# Antibody Fv variants against a Bacillales cytosolic protein

Target, a cytosolic protein from Bacillales: MDHANIGDFTKNPKTGEISKMSGGGHGQDNINFLEKNGIEYNIEKTYSNGVRVGNVPEHKSKGKRTGTGQAWFPENWTKEEIGRAGDYVANMSAHKDIADGITIFGEYNGVRVGVIKTNGEIGTIFPDNMIQP

Starting Fv, with the heavy chain (HC) and light chain (LC) each numbered sequentially: VH: EVQLVQSGAEVKKPGSSVKVSCKASGGTFKVFRISWVRQAPGQGLEWMGVIIVLSGYTNYAQKFQGRVTITADESTSTAYMELSSLRSEDTAVYYCARMKPGYNVLESWGQGTLVTVSS VL: NFMLTQPHSVSESPGKTVTISCTRSSGSIEGSTVQWYQQRPGSAPTTVIYESSKRPSGVPDRFSGSIDSSSNSASLTISGLKTEDEADYYCQSYDSSLRSLVFGGGTKLTVL

Backbone model:
């Protein structure tokens, strides 16, 4: 859940200081962490359901540095709500037999949520950055 | 509340440089993003550049690339904008403004600094 | 790279409603948020709208912002117009490819 909520960061091996965002980070706790550490992020669009999309210019992944490649759940979604959304989507009958590494989608509390399984468990939970109701 | 207080008006000769200061109070200066915007007499607002204080990252509008330098001093909570090789067209009011985190809005503005470039 | 185009001036009587447009020249206006600033003569600008439609604390609810995707434009609407609203108004957006702010040319609002 920390991957999907707060996200992953590299560290400077000499100083131990936070360096770059490297993955996940779709909850408000990610944004709070970016702000505390002076890491730039840009919200380019907010969908009517509260999903925010944008970028993190210093992200390790090129696709997250510009445009709307990064997505965040609505501000009021807690880590626990993100987890519940992931469980709901992963357990939909349509997704019962979907293999690891395949992105599956479902709607939870008005948000289109993507899930990817890893080793039979939920690995990645994120809001769809291109399609929201 | 974040407040920004700028240095006083300046009169400069063509070819010289000017350095305008912007002292912040309130908030945590270390995590600020500060933009500089100028306005020539009777004209609109023109973005010059930005600094992210913590990382020292700067980005400048292409028009000012090579002439502008934006810096920050955490120990004094002060940002600076230096514009070199001044011309009469650089006569303007220069503003600093703090950007709202995560949004590209200039939330708090300094009072402005008039720089007059005349021979 | 894009430009934001505003009418040079608008005027309206007290108590009425005025709308100031801000048209983006290329790329979708929905691709970034639009901010609106008010500047009275001799003063620094202040924010009246951010994130296209949100008001900062202290800004009256008679100020509103909207987006029209079909015309690729944003609008600032001021209802119940007061003489104190006479000012210059600027729209602003963000160019993510240049990591730069872009201002419109400004609109002088006269309240007659």
């Amino acid at each position: 859940m920390d991957h999907a909520n707060i996200g992953d960061f590299t560290k400077n091996p000499k100083t131990g200081e936070i360096s770059k965002m490297s993955g996940g980070g779709h909850g408000q706790d990610n944004i709070n962490f970016l702000e505390k550490n002076g890491i730039e992020y840009n919200i380019e669009k907010t969908y009517s359901n509260g999903v925010r999309v944008g970028n993190v210019p210093e992200h390790k992944s090129k696709g997250k540095r510009t445009g709307t490649g990064q997505a965040w759940f609505p501000e009021n979604w807690t880590k626990e709500e993100i987890g519940r959304a992931g469980d709901y989507v992963a357990n939909m009958s349509a997704h019962k037999d979907i293999a690891d590494g395949i992105t599956i989608f479902g709607e939870y509390n008005g948000v289109r949520v993507g899930v990817i399984k890893t080793n039979g468990e939920i690995g990645t939970i994120f809001p769809d950055n291109m399609i929201q109701p | 509340e974040v407040q920004l207080v700028q240095s006083g008006a300046e009169v400069k000769k063509p070819g010289s440089s000017v350095k305008v200061s912007c002292k912040a109070s309130g908030g945590t200066f270390k995590v600020f993003r500060i933009s500089w915007v100028r306005q020539a007499p009777g004209q609109g607002l023109e973005w010059m550049g930005v600094i992210i204080v913590l990382s020292g990252y700067t980005n400048y509008a292409q028009k000012f690339q090579g002439r502008v330098t934006i810096t920050a001093d955490e120990s004094t909570s002060t940002a600076y904008m230096e514009l070199s090789s001044l011309r009469s067209e650089d006569t303007a009011v220069y503003y600093c403004a703090r950007m709202k985190p995560g949004y590209n809005v200039l939330e708090s503005w300094g009072q402005g600094t008039l720089v007059t470039v005349s021979s | 790279n894009f430009m934001l185009t505003q009418p040079h001036s608008v005027s309206e009587s007290p108590g009425k409603t005025v709308t100031i447009s801000c048209t983006r020249s290329s790329g979708s206006i929905e691709g970034s948020t639009v901010q609106w600033y008010q500047q009275r003569p001799g003063s620094a600008p202040t924010t009246v709208i951010y994130e296209s439609s949100k008001r900062p604390s202290g800004v009256p609810d008679r100020f509103s912002g909207s987006i029209d995707s079909s015309s690729n434009s944003a609008s600032l609407t001021i209802s119940g117009l007061k003489t104190e609203d006479e000012a210059d108004y600027y729209c602003q957006s963000y160019d993510s490819s240049l990591r730069s702010l872009v201002f419109g040319g400004g609109t002088k609002l006269t309240v007659l």

All structures and binding effects here are computed, and would need confirming by experiment.

## Variant 1

If I to N at HC position 52 is engineered into the starting Fv, the target is predicted to find it a tighter partner. In CDR-H2, isoleucine rests against target E40, a hydrophobic side chain beside an acid. Asparagine instead hydrogen-bonds to the backbone of target G38, and HC R33 settles against target E40. A small polar residue probably suits this target loop better. This variant becomes the running best.

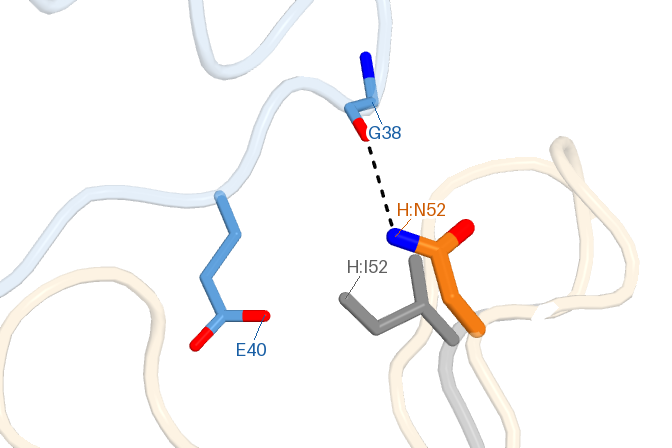
I to N at HC position 52, with the old side chain in gray, the new one in orange, and target G38 and E40 in blue. Only one of the repeated predictions is pictured each time, with dashes for its possible hydrogen bonds; some don't hold up in repeat predictions, and the text doesn't count them.

## Variant 2

With E to G at LC position 30 applied, predicted binding is about the same. Neither residue holds a lasting contact with the target from this CDR-L1 site, which may be why the charge is dispensable. The mutation is not kept.

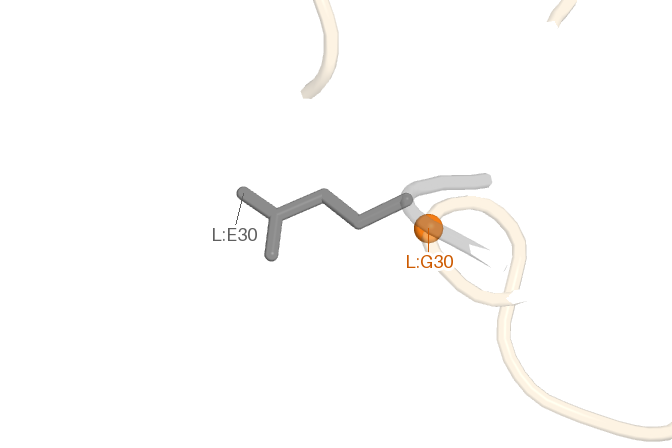
E to G at LC position 30, with no target residue near enough to draw.

## Variant 3

Judged against the running best, Y to G at HC position 103, S to F at LC position 96 and R to F at LC position 99 together confer greatly diminished predicted binding. Beforehand, HC Y103 lies against target I43, LC S96 grazes target T66 and G67, and LC R99 forms salt bridges with target E40 and E58. The variant cannot be placed reliably on the target. Lost packing, lost charge and added bulk are all plausible causes, and none of the mutations is kept.

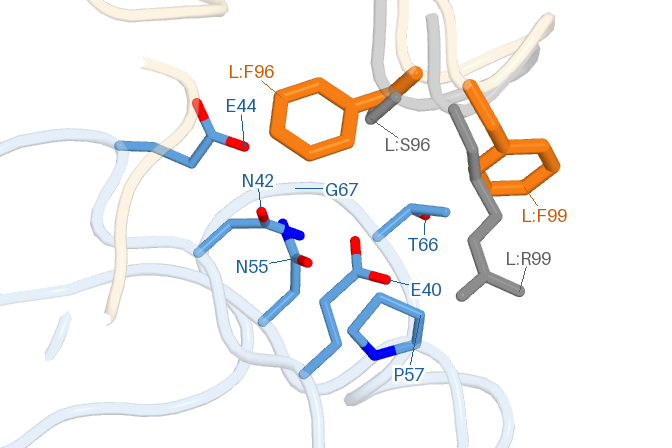
S to F at LC position 96 and R to F at LC position 99, overlaid on the earlier pose near target E40, N42, P57 and G67.

## Variant 4

If V to T at HC position 31, L to Q at HC position 54 and T to L at LC position 33 are introduced, the target is expected to find the Fv a looser partner. HC 31 eases away from target G38, HC 54 shifts from target N37 to G38, and LC 33 moves from target E44 to I43. The HC R33 salt bridge to target E40 disappears, as do the hydrogen bonds from HC N52 and N104. This suggests a shift across the interface, with no single mutation clearly responsible. Variant 1 remains the running best.

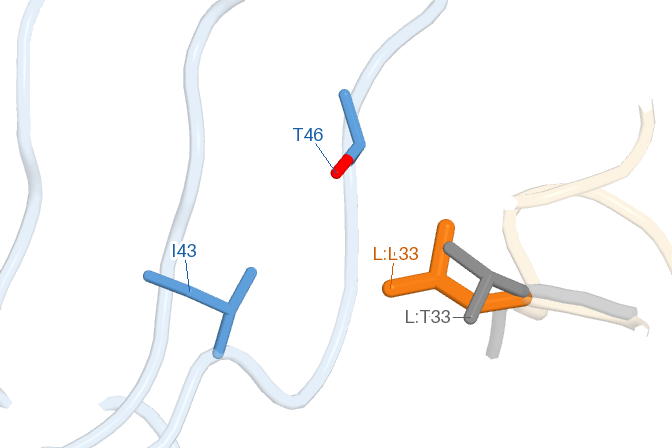
T to L at LC position 33 near target I43 and T46, with the old binder overlaid on the new pose.

## Variant 5

With Y to W at HC position 103, E to D at LC position 30 and G to D at LC position 31 applied, computed binding is sharply reduced. No dependable complex emerges. Tryptophan may be too large for the tyrosine's place against target I43, or LC D31 may repel target E44, which the glycine only brushes. The set is dropped.

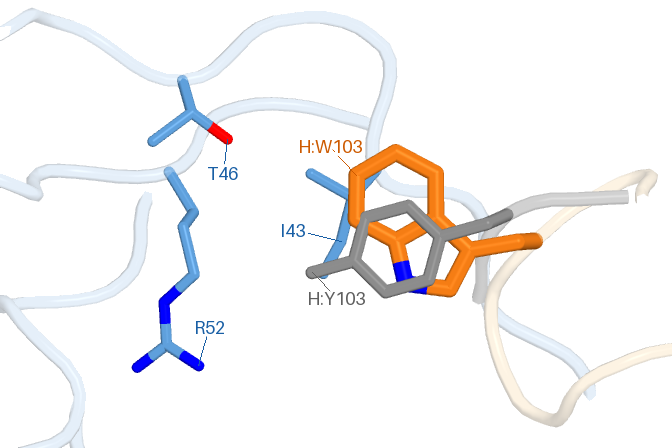
Y to W at HC position 103, with target I43, T46 and R52.

## Variant 6

Judged against the running best, G to H at LC position 31 confers essentially no change in predicted binding. Histidine, like glycine, only skims target E44, so this site seems to have room for a side chain without rewarding this one. Glycine stays.

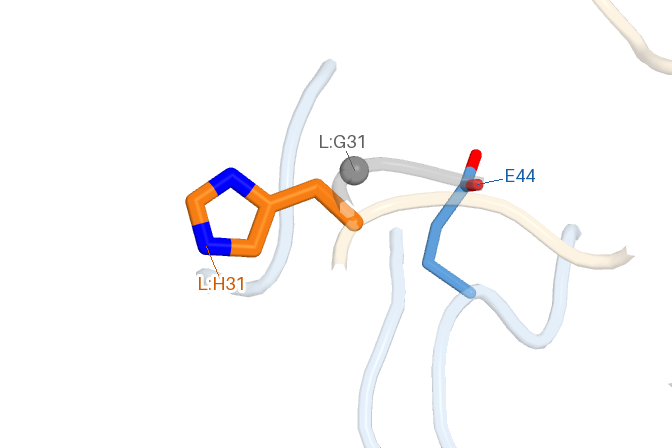
G to H at LC position 31, beside target E44.

## Variant 7

If Y to P at HC position 103, S to I at LC position 32 and S to N at LC position 96 are built in, the Fv is predicted to be a far looser partner. The original serines make only glancing contact, LC S32 with target E44 and LC S96 with target T66 and G67. The new contacts are uncertain. Proline removes both an aromatic ring and a backbone NH and could distort CDR-H3, although its effect is not isolated. The running best stands.

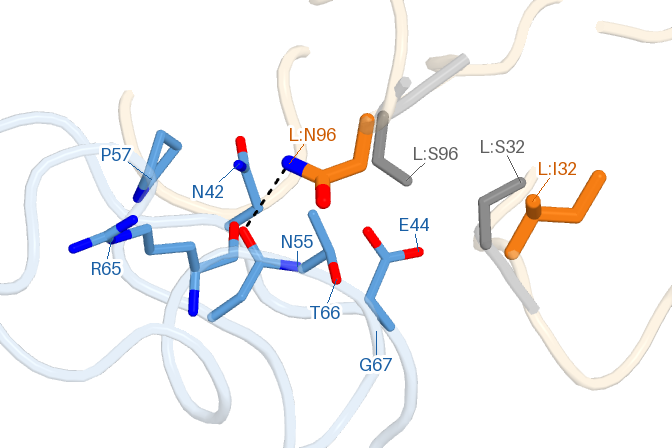
S to I at LC position 32 and S to N at LC position 96, near target N42, E44, N55, T66 and G67.

## Variant 8

With Y to L at LC position 94 applied, binding is expected to fall steeply. This CDR-L3 tyrosine only lightly touches target E40, N42 and E44, and the leucine variant has no well-defined placement. Such light contacts do not explain so large a loss; the ring may help support the loop. Tyrosine is retained.

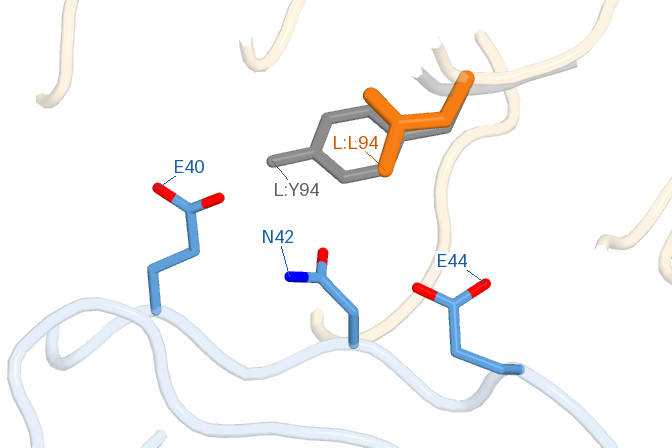
Y to L at LC position 94, overlaid on the earlier pose with target E40, N42 and E44.

## Variant 9

Against the running best, G to I at HC position 102 confers much weaker modelled binding. This CDR-H3 glycine makes a main-chain hydrogen bond with the backbone of target I43, which requires a close approach. A branched side chain probably obstructs that approach, and no convincing bound arrangement is found. Glycine is retained.

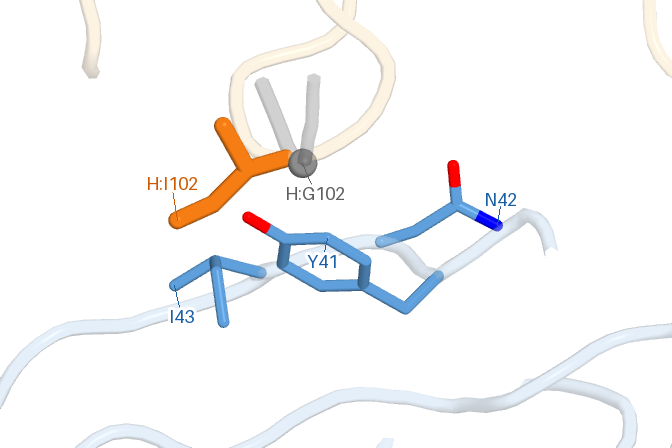
G to I at HC position 102, overlaid on the earlier pose with target Y41, N42 and I43.

## Variant 10

If R to H at LC position 99 is engineered in, the target is predicted to find the Fv a much looser partner. Arginine reaches from CDR-L3 to pair with target E40 and E58 while lying against P57. Histidine is shorter and mostly neutral, so it likely cannot bridge these acids, and the complex is left poorly defined. Arginine stays.

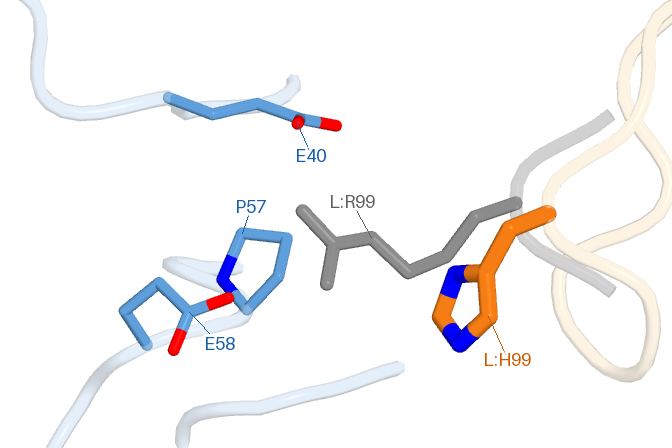
R to H at LC position 99, overlaid on the earlier pose with target E40, P57 and E58.

## Variant 11

With G to H at HC position 102 applied, predicted binding is greatly reduced. Glycine's backbone pairing with target I43 gives way to an uncertain placement. Histidine and isoleucine differ chemically yet fare alike, suggesting that the site needs glycine's small size or backbone freedom. The mutation is dropped.

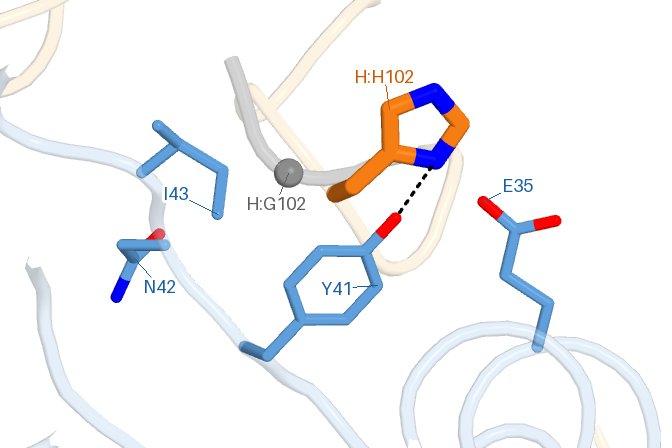
G to H at HC position 102, with target E35, Y41, N42 and I43.

## Variant 12

Judged against the running best, T to D at LC position 33 confers severely diminished computed binding. This CDR-L1 threonine sits against E44 on a target strand. Aspartate would put like charges side by side, so repulsion is a reasonable inference, though there is no reliable complex to inspect. Variant 1 is still the running best.

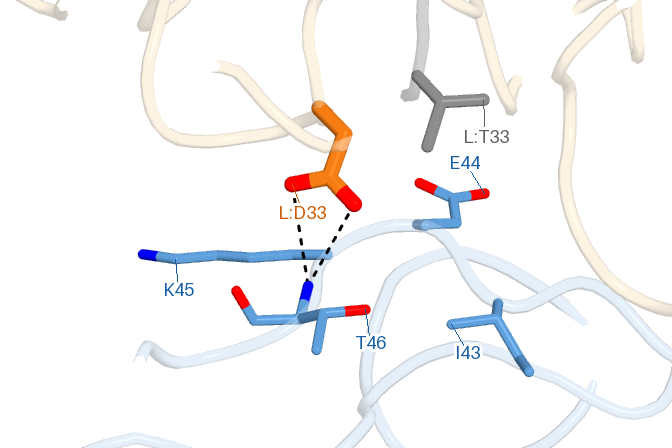
T to D at LC position 33, with target I43, E44, K45 and T46.

## Variant 13

If L to Y at HC position 54, N to T at HC position 104 and T to V at LC position 33 are introduced, the target is expected to find the Fv a tighter partner. HC Y54 covers target N37 and G38 at the end of a helix, where leucine meets only N37. LC V33, shaped much like threonine, stays against target E44. HC T104 touches target N42 but lacks asparagine's hydrogen bond.

Elsewhere, HC R33 and LC Y94 gain hydrogen bonds to target N42, and LC S96 bonds to the backbone of target G67. The broader aromatic surface may help, but the credit cannot be divided. All three mutations enter the new running best.

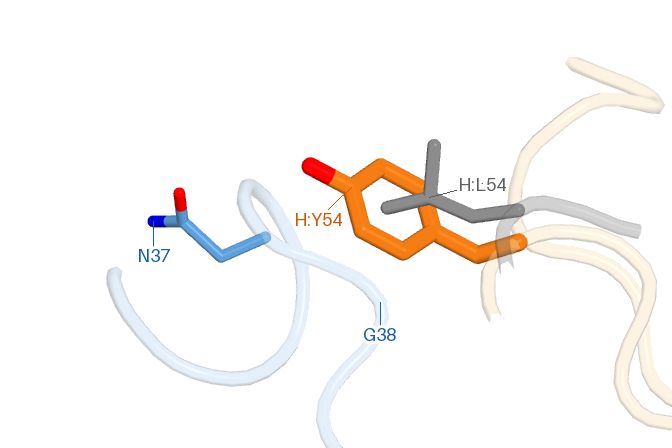
L to Y at HC position 54, with target N37 and G38.

## Variant 14

With T to N at HC position 104 applied, predicted binding is enhanced. The restored asparagine again hydrogen-bonds to target N42, probably because its amide has a reach and geometry that threonine lacks. HC P101 now nestles against target E35 and Y41, and HC Y103 hydrogen-bonds to target T46. These gains apparently outweigh the hydrogen bonds lost from HC R33 to target N42 and from LC E51 to target T46. This becomes the running best, keeping HC N52, HC Y54 and LC V33.

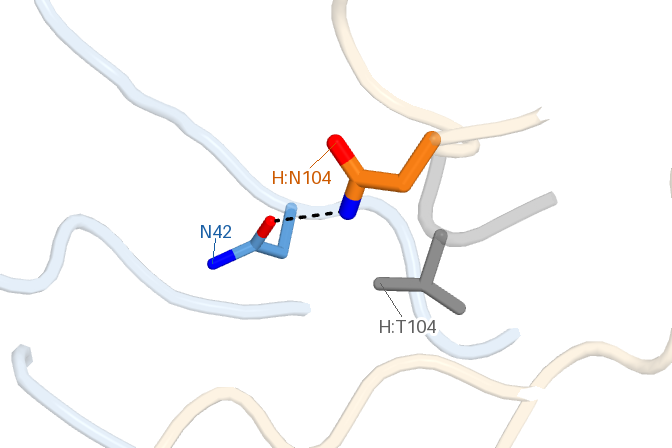
T to N at HC position 104, beside target N42.

## Variant 15

Judged against the running best, P to K at HC position 101 confers far weaker predicted binding. Lysine still touches target E35 but forms no salt bridge with it, and gives up target Y41. HC Y103 loses its hydrogen bond to target T46, and LC S96 loses its packing against target N42 and its hydrogen bond to E44. Proline's ring may both fit the surface and hold CDR-H3 in shape. Proline stays.

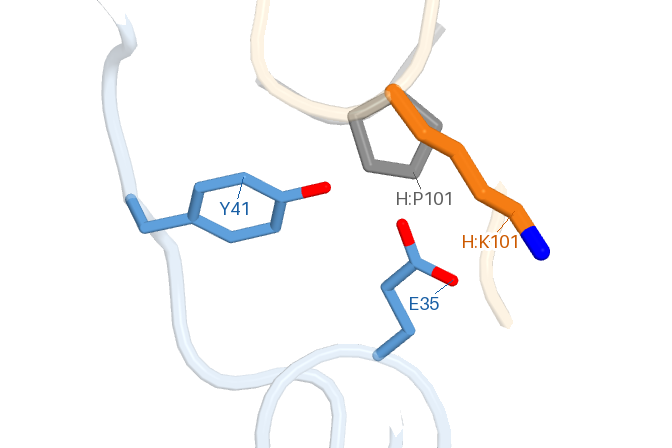
P to K at HC position 101, with target E35 and Y41.

## Variant 16

If P to S at HC position 101 is engineered in, the target is predicted to find the Fv a looser partner. Serine leaves target E35 but stays against Y41 and hydrogen-bonds to its backbone. HC V31 gains contact with target N37, and HC Y54 bonds to the backbone of target I18. However, HC Y103 again loses its bond to target T46, and LC S96 loses its packing against target N42 and its bond to N55. The new contacts may soften the loss relative to lysine without replacing proline's rigidity. The mutation is not kept.

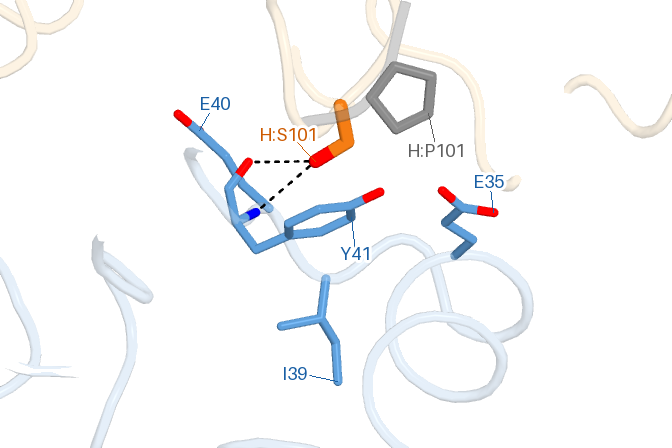
P to S at HC position 101, with target E35, I39, E40 and Y41.

## Overall best

Variant 14 is the best design, with far better predicted binding than the start. It carries I to N at HC position 52, L to Y at HC position 54 and T to V at LC position 33.

Final sequence: VH: EVQLVQSGAEVKKPGSSVKVSCKASGGTFKVFRISWVRQAPGQGLEWMGVINVYSGYTNYAQKFQGRVTITADESTSTAYMELSSLRSEDTAVYYCARMKPGYNVLESWGQGTLVTVSS VL: NFMLTQPHSVSESPGKTVTISCTRSSGSIEGSVVQWYQQRPGSAPTTVIYESSKRPSGVPDRFSGSIDSSSNSASLTISGLKTEDEADYYCQSYDSSLRSLVFGGGTKLTVL

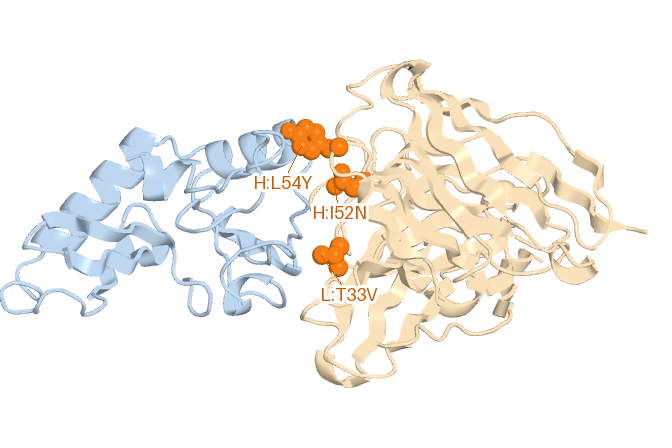
The whole final complex, with the target in pale blue, the binder in pale orange and side chains that differ from the start as orange spheres.

## What this target wants from a binder

The predictions favor a CDR-H3 fitted closely to target Y41 through T46. That means a rigid proline at HC 101, glycine at HC 102 for backbone pairing, and an amide at HC 104 for target N42. HC Y103, against target I43 and T46, also looks worth keeping, although it is only ever changed alongside other positions.

Around target E40 and E58 they favor positive charge, supplied by LC R99 and, at E40, by HC R33, with the aromatic LC Y94 nearby. A small hydrogen-bonding residue at HC 52 suits the backbone of target G38. Tyrosine at HC 54 and a compact, neutral valine at LC 33 are favored as a pair. The small, polar LC S96 adds hydrogen bonds, while the single mutations at LC 30 and 31 make little difference.

The predictions argue against bulk at HC 102, replacing HC P101, trading away the ring at LC 94 or the charge at LC 99, and placing an acid at LC 33 beside target E44.